# Nanobody variants against uridylate kinase

The target is uridylate kinase from Dikarya: MSIDSKPVPKDISVIFVLGGPGVGKGTQCARMVKDYGFVHLSAGDLLRAEQNRKGSEFGELIKKYIAEGLIVPQEITIQLLKNAILEHYYTKETSKQSKKFLVDGFPRKMDQAITFEKEITPSKVVLFFDCSEDIMLTRLMERAKTSGREDDNIESIKKRFKTFVETSMPVVEYFEKMDKVVKIDCAKSVDEVYEEVKAALKNYE

The starting nanobody, numbered sequentially along its chain: QLQLVESGGGLVQAGGSMRLSCAASRNIEDYAMGWHRQAPGKQRELVAKIVAGFTQYADSVKGRFTISRDNTKNTVYLQMNSLKVEDTAVYYCAAVERASTEKYWGQGTQVTVSS

Here is the predicted structure of the unmutated complex.
């Protein structure tokens, strides 16, 4: 029986990690993985891997959407996230199996949020990295100097920021109505932001 | 449906401590739980919330107040230390179920901090 045909497990927990482009979500998630053992699923990384996978039926469509700064159709992104969750859950040794997932950079649109919560699992909490546009732009420009990512040019940055404001902020507001959002102030150094993350997590476990 | 009952309020001198309890009528493990307060003539404000073990506090209470929960007793606590006259308010317990936008409120408990 293939992993794709196995049921979605009911005993997992999902934390959505949200924030605008350039807020530093990936850096913070990497530290959380190291210190707390979460399984980190980056929607962006999964999409880029599928874009480049030999034989992918979605690769060209993903490439087009990412280059245009558009949000990839939800069924593709949710399937990639589902596959990653199922692969981790059903193929890892029990002693190395973590049932706690950080889903980074997703949901970024309301249809994604609604469908994931219905078909996979309702999130436990939404961790929102909150900082001003100026700080986000500054960090993105610094990253562009050393990044090889296709989406780090100035035109792409503007498109990502527009998309974030128009489609992703309503998602944050939706989860805020559910009292699921924990805000982390990102107008600080990477180390100071992580101290806030640790403080928010101190009752974890 | 879900009923929340606060207790533990009363009169306390400035600098003192007090612990509020919020008893829920059923298991609260899958609920986002929080404490809000309302001073006379002011809008109700979030004081503290706990969601899946993550906590967030209002700036005015950071370092002084601690929210915790005991799922075996279906109870949420607010430990309030170094109380100030400005903390005088009716304190309300709130709950939202994990997959829902429906919010439940308790009746409130009065906290009065005297100088």
């Amino acid at each position: 029986m293939s992993i794709d045909s196995k049921p979605v497990p009911k005993d997992i927990s999902v934390i959505f990690v949200l924030g605008g482009p350039g807020v530093g979500k990936g850096t913070q998630c990497a530290r959380m993985v190291k210190d707390y053992g979460f399984v980190h699923l980056s929607a962006g990384d999964l999409l880029r891997a599928e874009q480049n996978r030999k034989g992918s039926e979605f690769g060209e469509l993903i490439k087009k959407y990412i280059a245009e700064g558009l949000i990839v159709p939800q069924e593709i992104t949710i399937q990639l996230l589902k596959n990653a969750i199922l692969e981790h859950y059903y193929t890892k040794e029990t002693s190395k199996q973590s049932k706690k997932f950080l889903v980074d950079g997703f949901p970024r649109k309301m249809d994604q949020a609604i469908t994931f919560e219905k078909e996979i699992t309702p999130s436990k909490v939404v961790l929102f990295f909150d900082c001003s546009e100026d700080i986000m732009l500054t960090r993105l420009m610094e990253r562009a100097k050393t990044s090889g990512r296709e989406d780090d040019n100035i035109e792409s940055i503007k498109k990502r920021f527009k998309t974030f404001v128009e489609t992703s902020m309503p998602v944050v507001e939706y989860f805020e109505k559910m009292d699921k959002v924990v805000k982390i102030d990102c107008a600080k150094s990477v180390d100071e932001v992580y101290e806030e993350v640790k403080a928010a997590l101190k009752n974890y476990e | 449906q879900l009923q929340l009952v606060e207790s533990g309020g009363g009169l306390v001198q400035a600098g003192g401590s007090m612990r509020l309890s919020c008893a829920a009528s059923r298991n609260i493990e899958d609920y986002a739980m929080g404490w809000h307060r309302q001073a006379p003539g002011k809008q109700r404000e979030l004081v503290a919330k706990i969601v899946a073990g993550f906590t967030q506090y209002a700036d005015s209470v950071k370092g002084r107040f601690t929210i915790s929960r005991d799922n075996t007793k279906n109870t949420v606590y607010l430990q309030m230390n170094s109380l100030k006259v400005e903390d005088t308010a009716v304190y309300y317990c709130a709950a939202v179920e994990r997959a829902s936008t429906e919010k439940y409120w308790g009746q409130g408990t009065q906290v009065t901090v005297s100088s």

All structures and effects on binding here are computed, not measured, with each verdict reflecting how a structure prediction model rates the interface.

## Variant 1

What does R to H at position 98, in the binder's CDR3, do?

Prediction: The effect is positive, and this variant becomes the incumbent, the best design so far. R98 hydrogen-bonds to target T121, P122 and K180, but brings its positive charge near K124. H98 gives up those bonds while still resting against P122 and K124, and binder G53 gains a backbone hydrogen bond with target Y204. A compact, mostly neutral side chain may better suit the neighboring lysine.

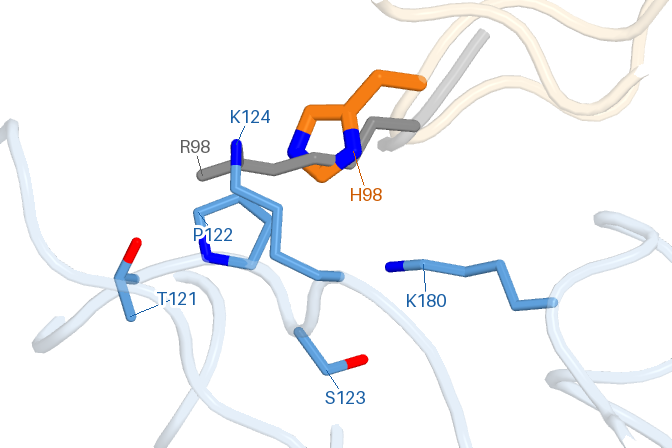
R to H at position 98, with the old side chain gray, the new one orange, and target T121, P122, S123, K124 and K180 blue. Throughout, dashed lines are the polar contacts of just the one model drawn; some don't hold up in repeat predictions, and the text doesn't count them.

## Variant 2

How does V to R at position 51, in CDR2, fare?

Prediction: It scores far below the incumbent. Binder V51 makes a nonpolar contact with target V125, and with arginine the nanobody cannot be placed confidently. The site probably lacks room for a long, charged side chain.

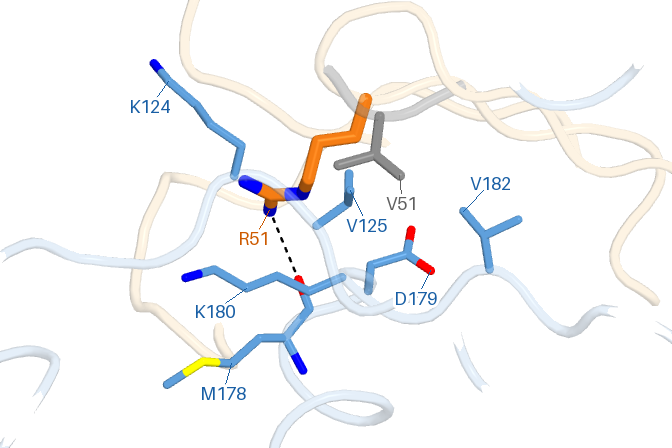
V to R at position 51, near target K124, V125, D179 and V182.

## Variant 3

What follows from K to V at position 49, in CDR2?

Prediction: The effect is strongly negative. In the incumbent, K49 forms a salt bridge with target E176 and a hydrogen bond to the backbone of V181. Valine's side chain can supply neither, which may explain why no reliable complex emerges.

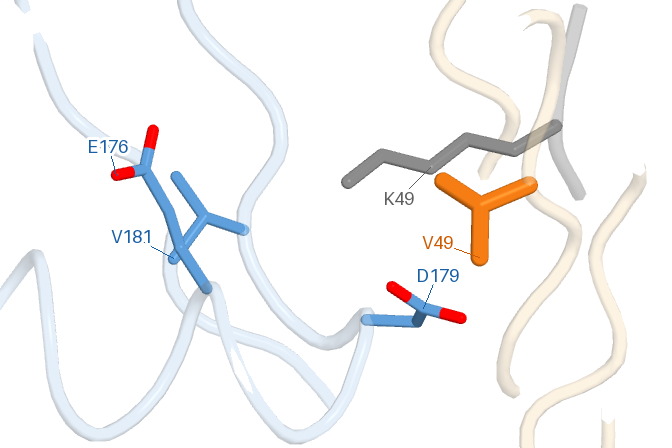
K to V at position 49, with target E176, D179 and V181.

## Variant 4

What about V to M at position 51?

Prediction: This replacement is expected to impair binding severely, and the binding mode becomes uncertain. Methionine is nonpolar yet fares as poorly as arginine, suggesting that the fit against target V125 depends on valine's short, branched shape.

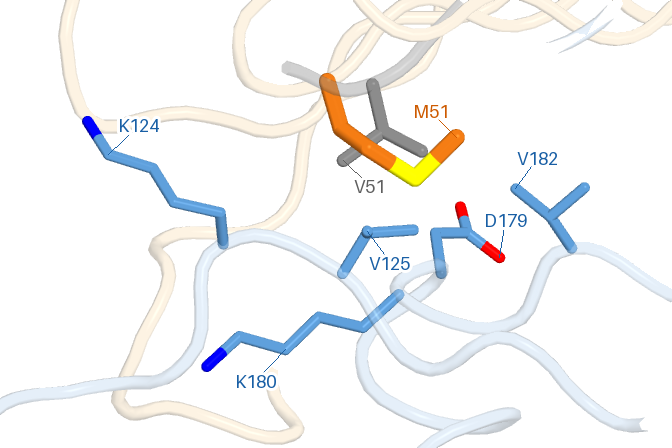
V to M at position 51, beside target K124, V125 and V182.

## Variant 5

How does H to Y at position 98 compare?

Prediction: It scores far below the incumbent. H98 lies against target P122 and K124, whereas the tyrosine variant has no dependable placement. Avoiding positive charge is apparently not enough here, and the larger ring may not fit.

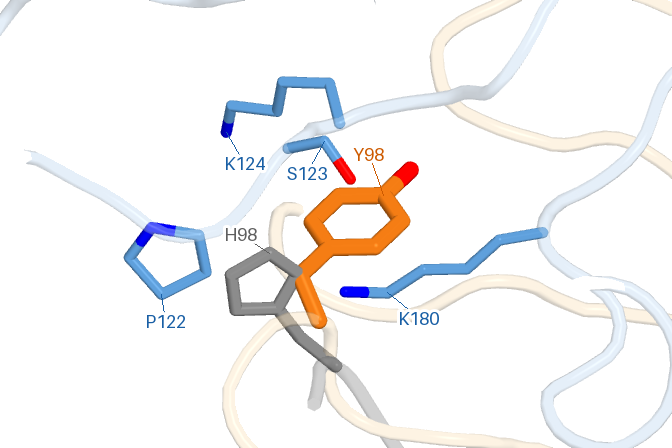
H to Y at position 98, with target P122, S123, K124 and K180.

## Variant 6

What happens with G to T at position 53, in CDR2?

Prediction: The effect is strongly negative. G53 shares a backbone hydrogen bond with target Y204, and threonine leaves the docking unresolved. A branched side chain may crowd the target or disfavor a loop shape that glycine allows.

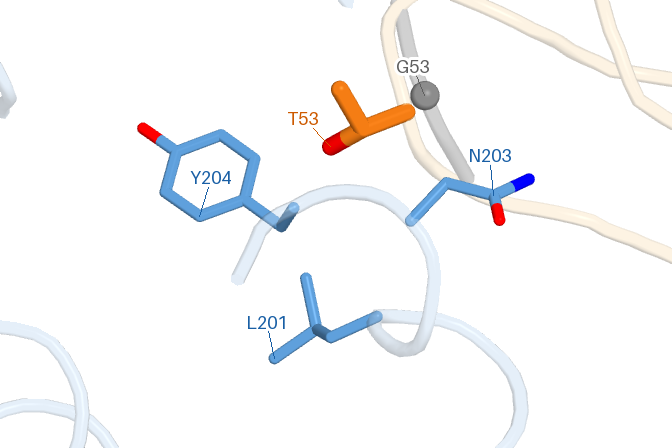
G to T at position 53, near target L201, N203 and Y204.

## Variant 7

What do I to L at position 50 and Q to Y at position 56, both in CDR2, do together?

Prediction: The pair scores below the incumbent. I50 grazes target N203, while L50 makes no consistent contact. Q56 lies against target K183 and hydrogen-bonds to its backbone, while Y56 only brushes V182 and K183. The lost bond is a plausible cause, but this variant cannot separate the replacements.

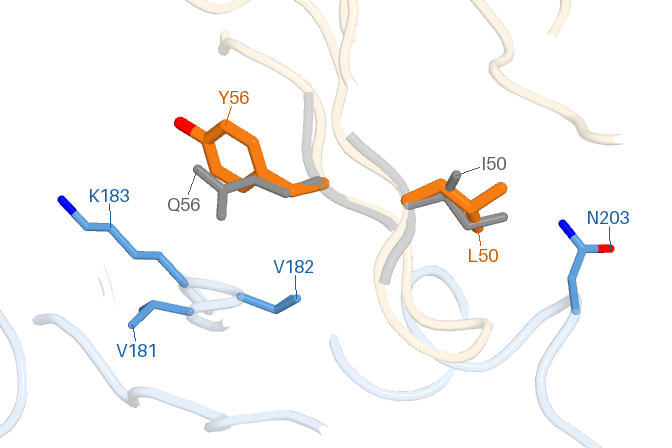
I to L at position 50 and Q to Y at position 56, with target V182, K183 and N203.

## Variant 8

How does Q to L at position 56 fare?

Prediction: Leucine is predicted to impair binding greatly, and no convincing complex is found. Although similar in size to glutamine, it lacks the amide that bonds to the backbone of target K183, so that polar group probably matters.

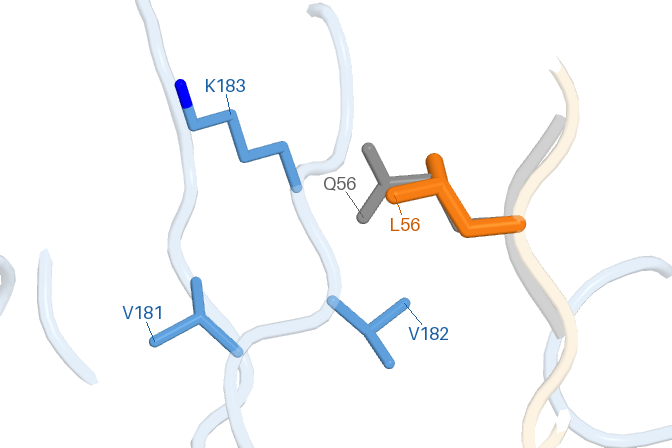
Q to L at position 56, beside target V181, V182 and K183.

## Variant 9

What does Q to Y at position 56 do alone?

Prediction: The effect is negative, even with position 50 unchanged. Tyrosine rests against target K183 but loses the hydrogen bond to its backbone. That remaining contact may be why it costs less than leucine.

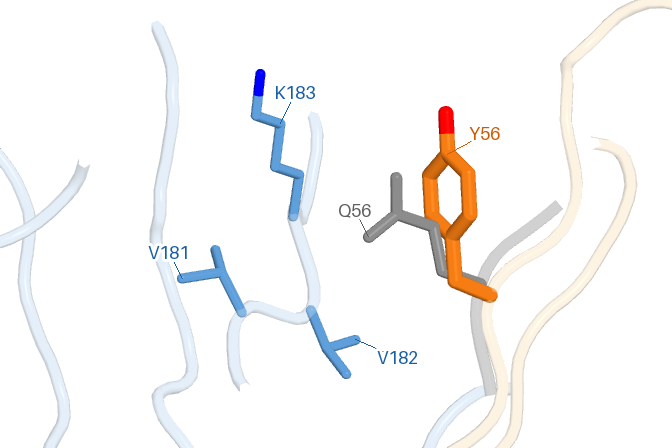
Q to Y at position 56, beside target V181, V182 and K183.

## Variant 10

What follows from F to G at position 54, in CDR2?

Prediction: The variant scores far below the incumbent. F54 occupies a hydrophobic patch formed by target I15, V125, L127, V182, A200, L201 and Y204. Glycine offers no side chain to cover this surface, the likely reason the nanobody's position becomes uncertain.

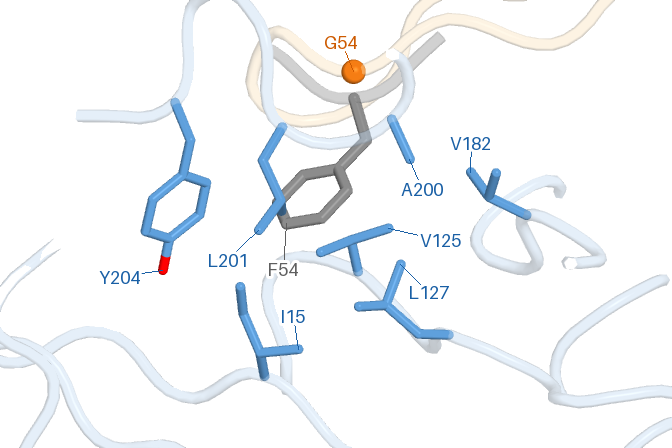
F to G at position 54, among target I15, V125, L127, V182, A200, L201 and Y204.

## Variant 11

What about F to V at position 54?

Prediction: Valine is predicted to improve binding and joins H98 in the incumbent. It no longer reaches target I15 or L127 but keeps V125, V182, A200, L201 and Y204. Binder A52 now touches target Y204, while binder G53 loses its bond to that residue. A smaller hydrophobic group may seat more easily, though the contacts alone do not explain the gain.

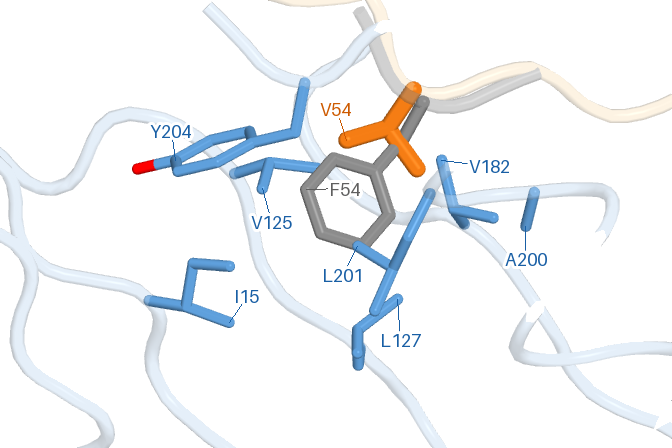
F to V at position 54, among target I15, V125, L127, V182, A200, L201 and Y204.

## Variant 12

What do A to D at position 99 and S to R at position 100, both in CDR3, do together?

Prediction: The pair scores above the incumbent, and both are carried forward. A99 only grazes target M178, whereas D99 forms a salt bridge with target K180, despite the like charge of E117 nearby. R100, like serine before it, merely brushes target K177 and M178. Binder H98 leaves target P122 and gains a hydrogen bond to the S123 backbone, while binder D59 comes near the similarly charged target D185. The salt bridge may help, but neither replacement is tested alone.

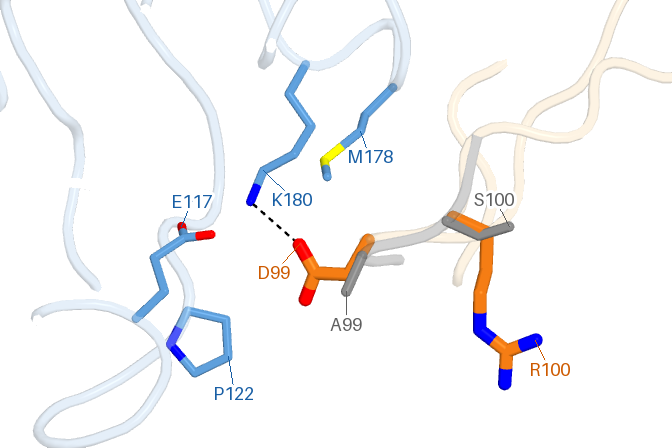
A to D at position 99 and S to R at position 100, with target E117, P122, M178 and K180.

## Variant 13

How do K to I at position 49 and G to S at position 53 fare together?

Prediction: The effect is strongly negative, with no trustworthy placement. Isoleucine cannot reproduce the bonds from K49 to target E176 and V181, and serine adds bulk where G53 skims target A200, N203, Y204 and E205. Either could be responsible, given the earlier replacements at these positions.

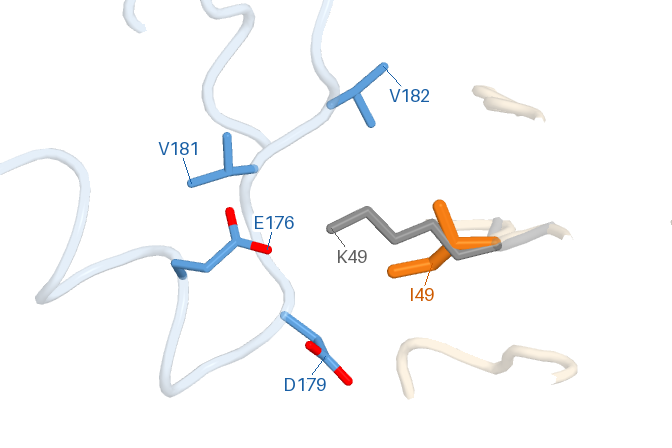
K to I at position 49, laid onto the incumbent's pose, with target E176, D179, V181 and V182.

## Variant 14

What happens with K to R at position 103, in CDR3?

Prediction: The effect is about neutral, and the incumbent keeps K103. Either side chain forms a salt bridge with target D179, so the charge seems to matter more than its carrier. Binder K49 also gains a salt bridge to D179, without evident benefit.

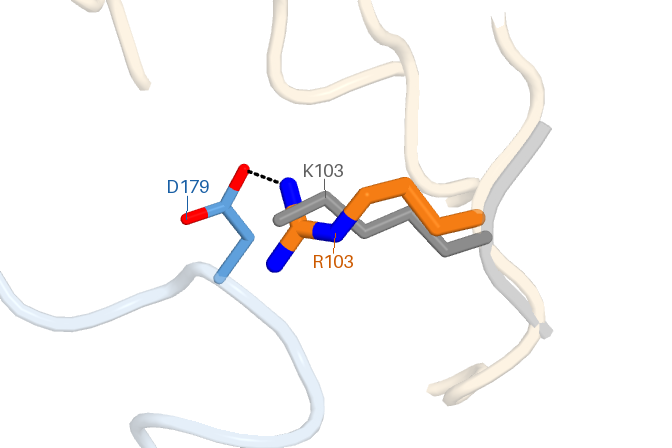
K to R at position 103, beside target D179.

## Variant 15

How does V to F at position 54 compare?

Prediction: Restoring phenylalanine scores below the incumbent, so V54 stays. The ring reaches target I15 and L127 again but loses A200. As in variant 11, a wider reach across this patch does not bring better predicted binding.

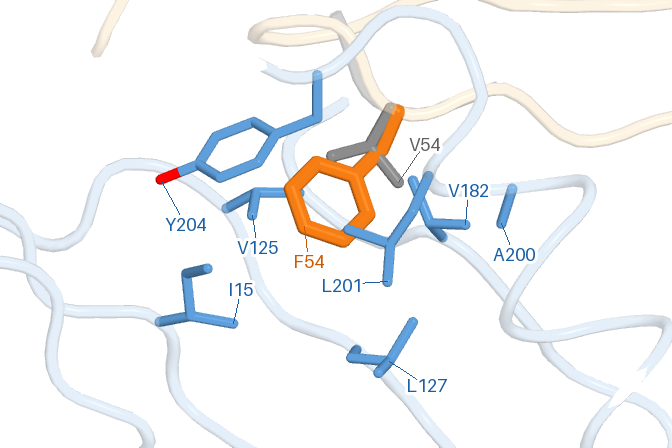
V to F at position 54, among target I15, V125, L127, V182, A200, L201 and Y204.

## What the target wants from a binder

The best design is variant 12, which scores far above the start and carries V54, H98, D99 and R100.

Its sequence: QLQLVESGGGLVQAGGSMRLSCAASRNIEDYAMGWHRQAPGKQRELVAKIVAGVTQYADSVKGRFTISRDNTKNTVYLQMNSLKVEDTAVYYCAAVEHDRTEKYWGQGTQVTVSS

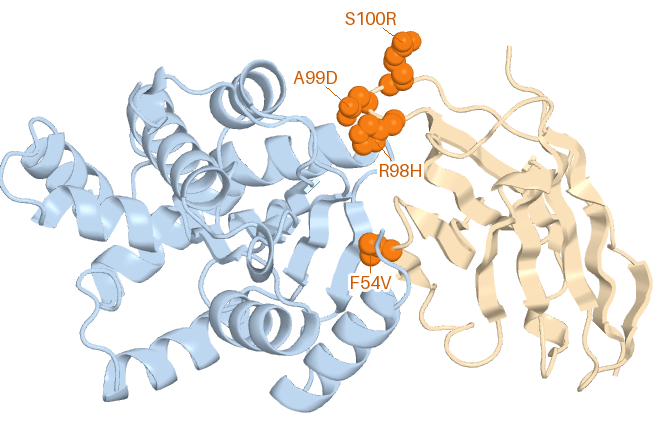
The final complex, with the target pale blue, the binder pale orange and side chains that differ from the start as orange spheres.

In CDR2, the predictions favor compact hydrophobic side chains: V51 against target V125 and V182, and V54 on the patch extending to A200, L201 and Y204. Between them, glycine is preferred at position 53. Polar anchors flank this core, with binder K49 reaching target E176 and the V181 backbone, and binder Q56 bonding to the target's K183 backbone.

In CDR3, they favor a modest, mostly neutral histidine at position 98 beside target K124, and lysine or arginine at position 103 facing target D179. Binder D99, which bridges to target K180, is favored together with R100.

The predictions argue against long side chains at binder position 51, threonine at 53, glycine or the bulkier phenylalanine at 54, and arginine or tyrosine at 98. They also disfavor trading the polar anchors at 49 and 56 for hydrophobic or aromatic groups.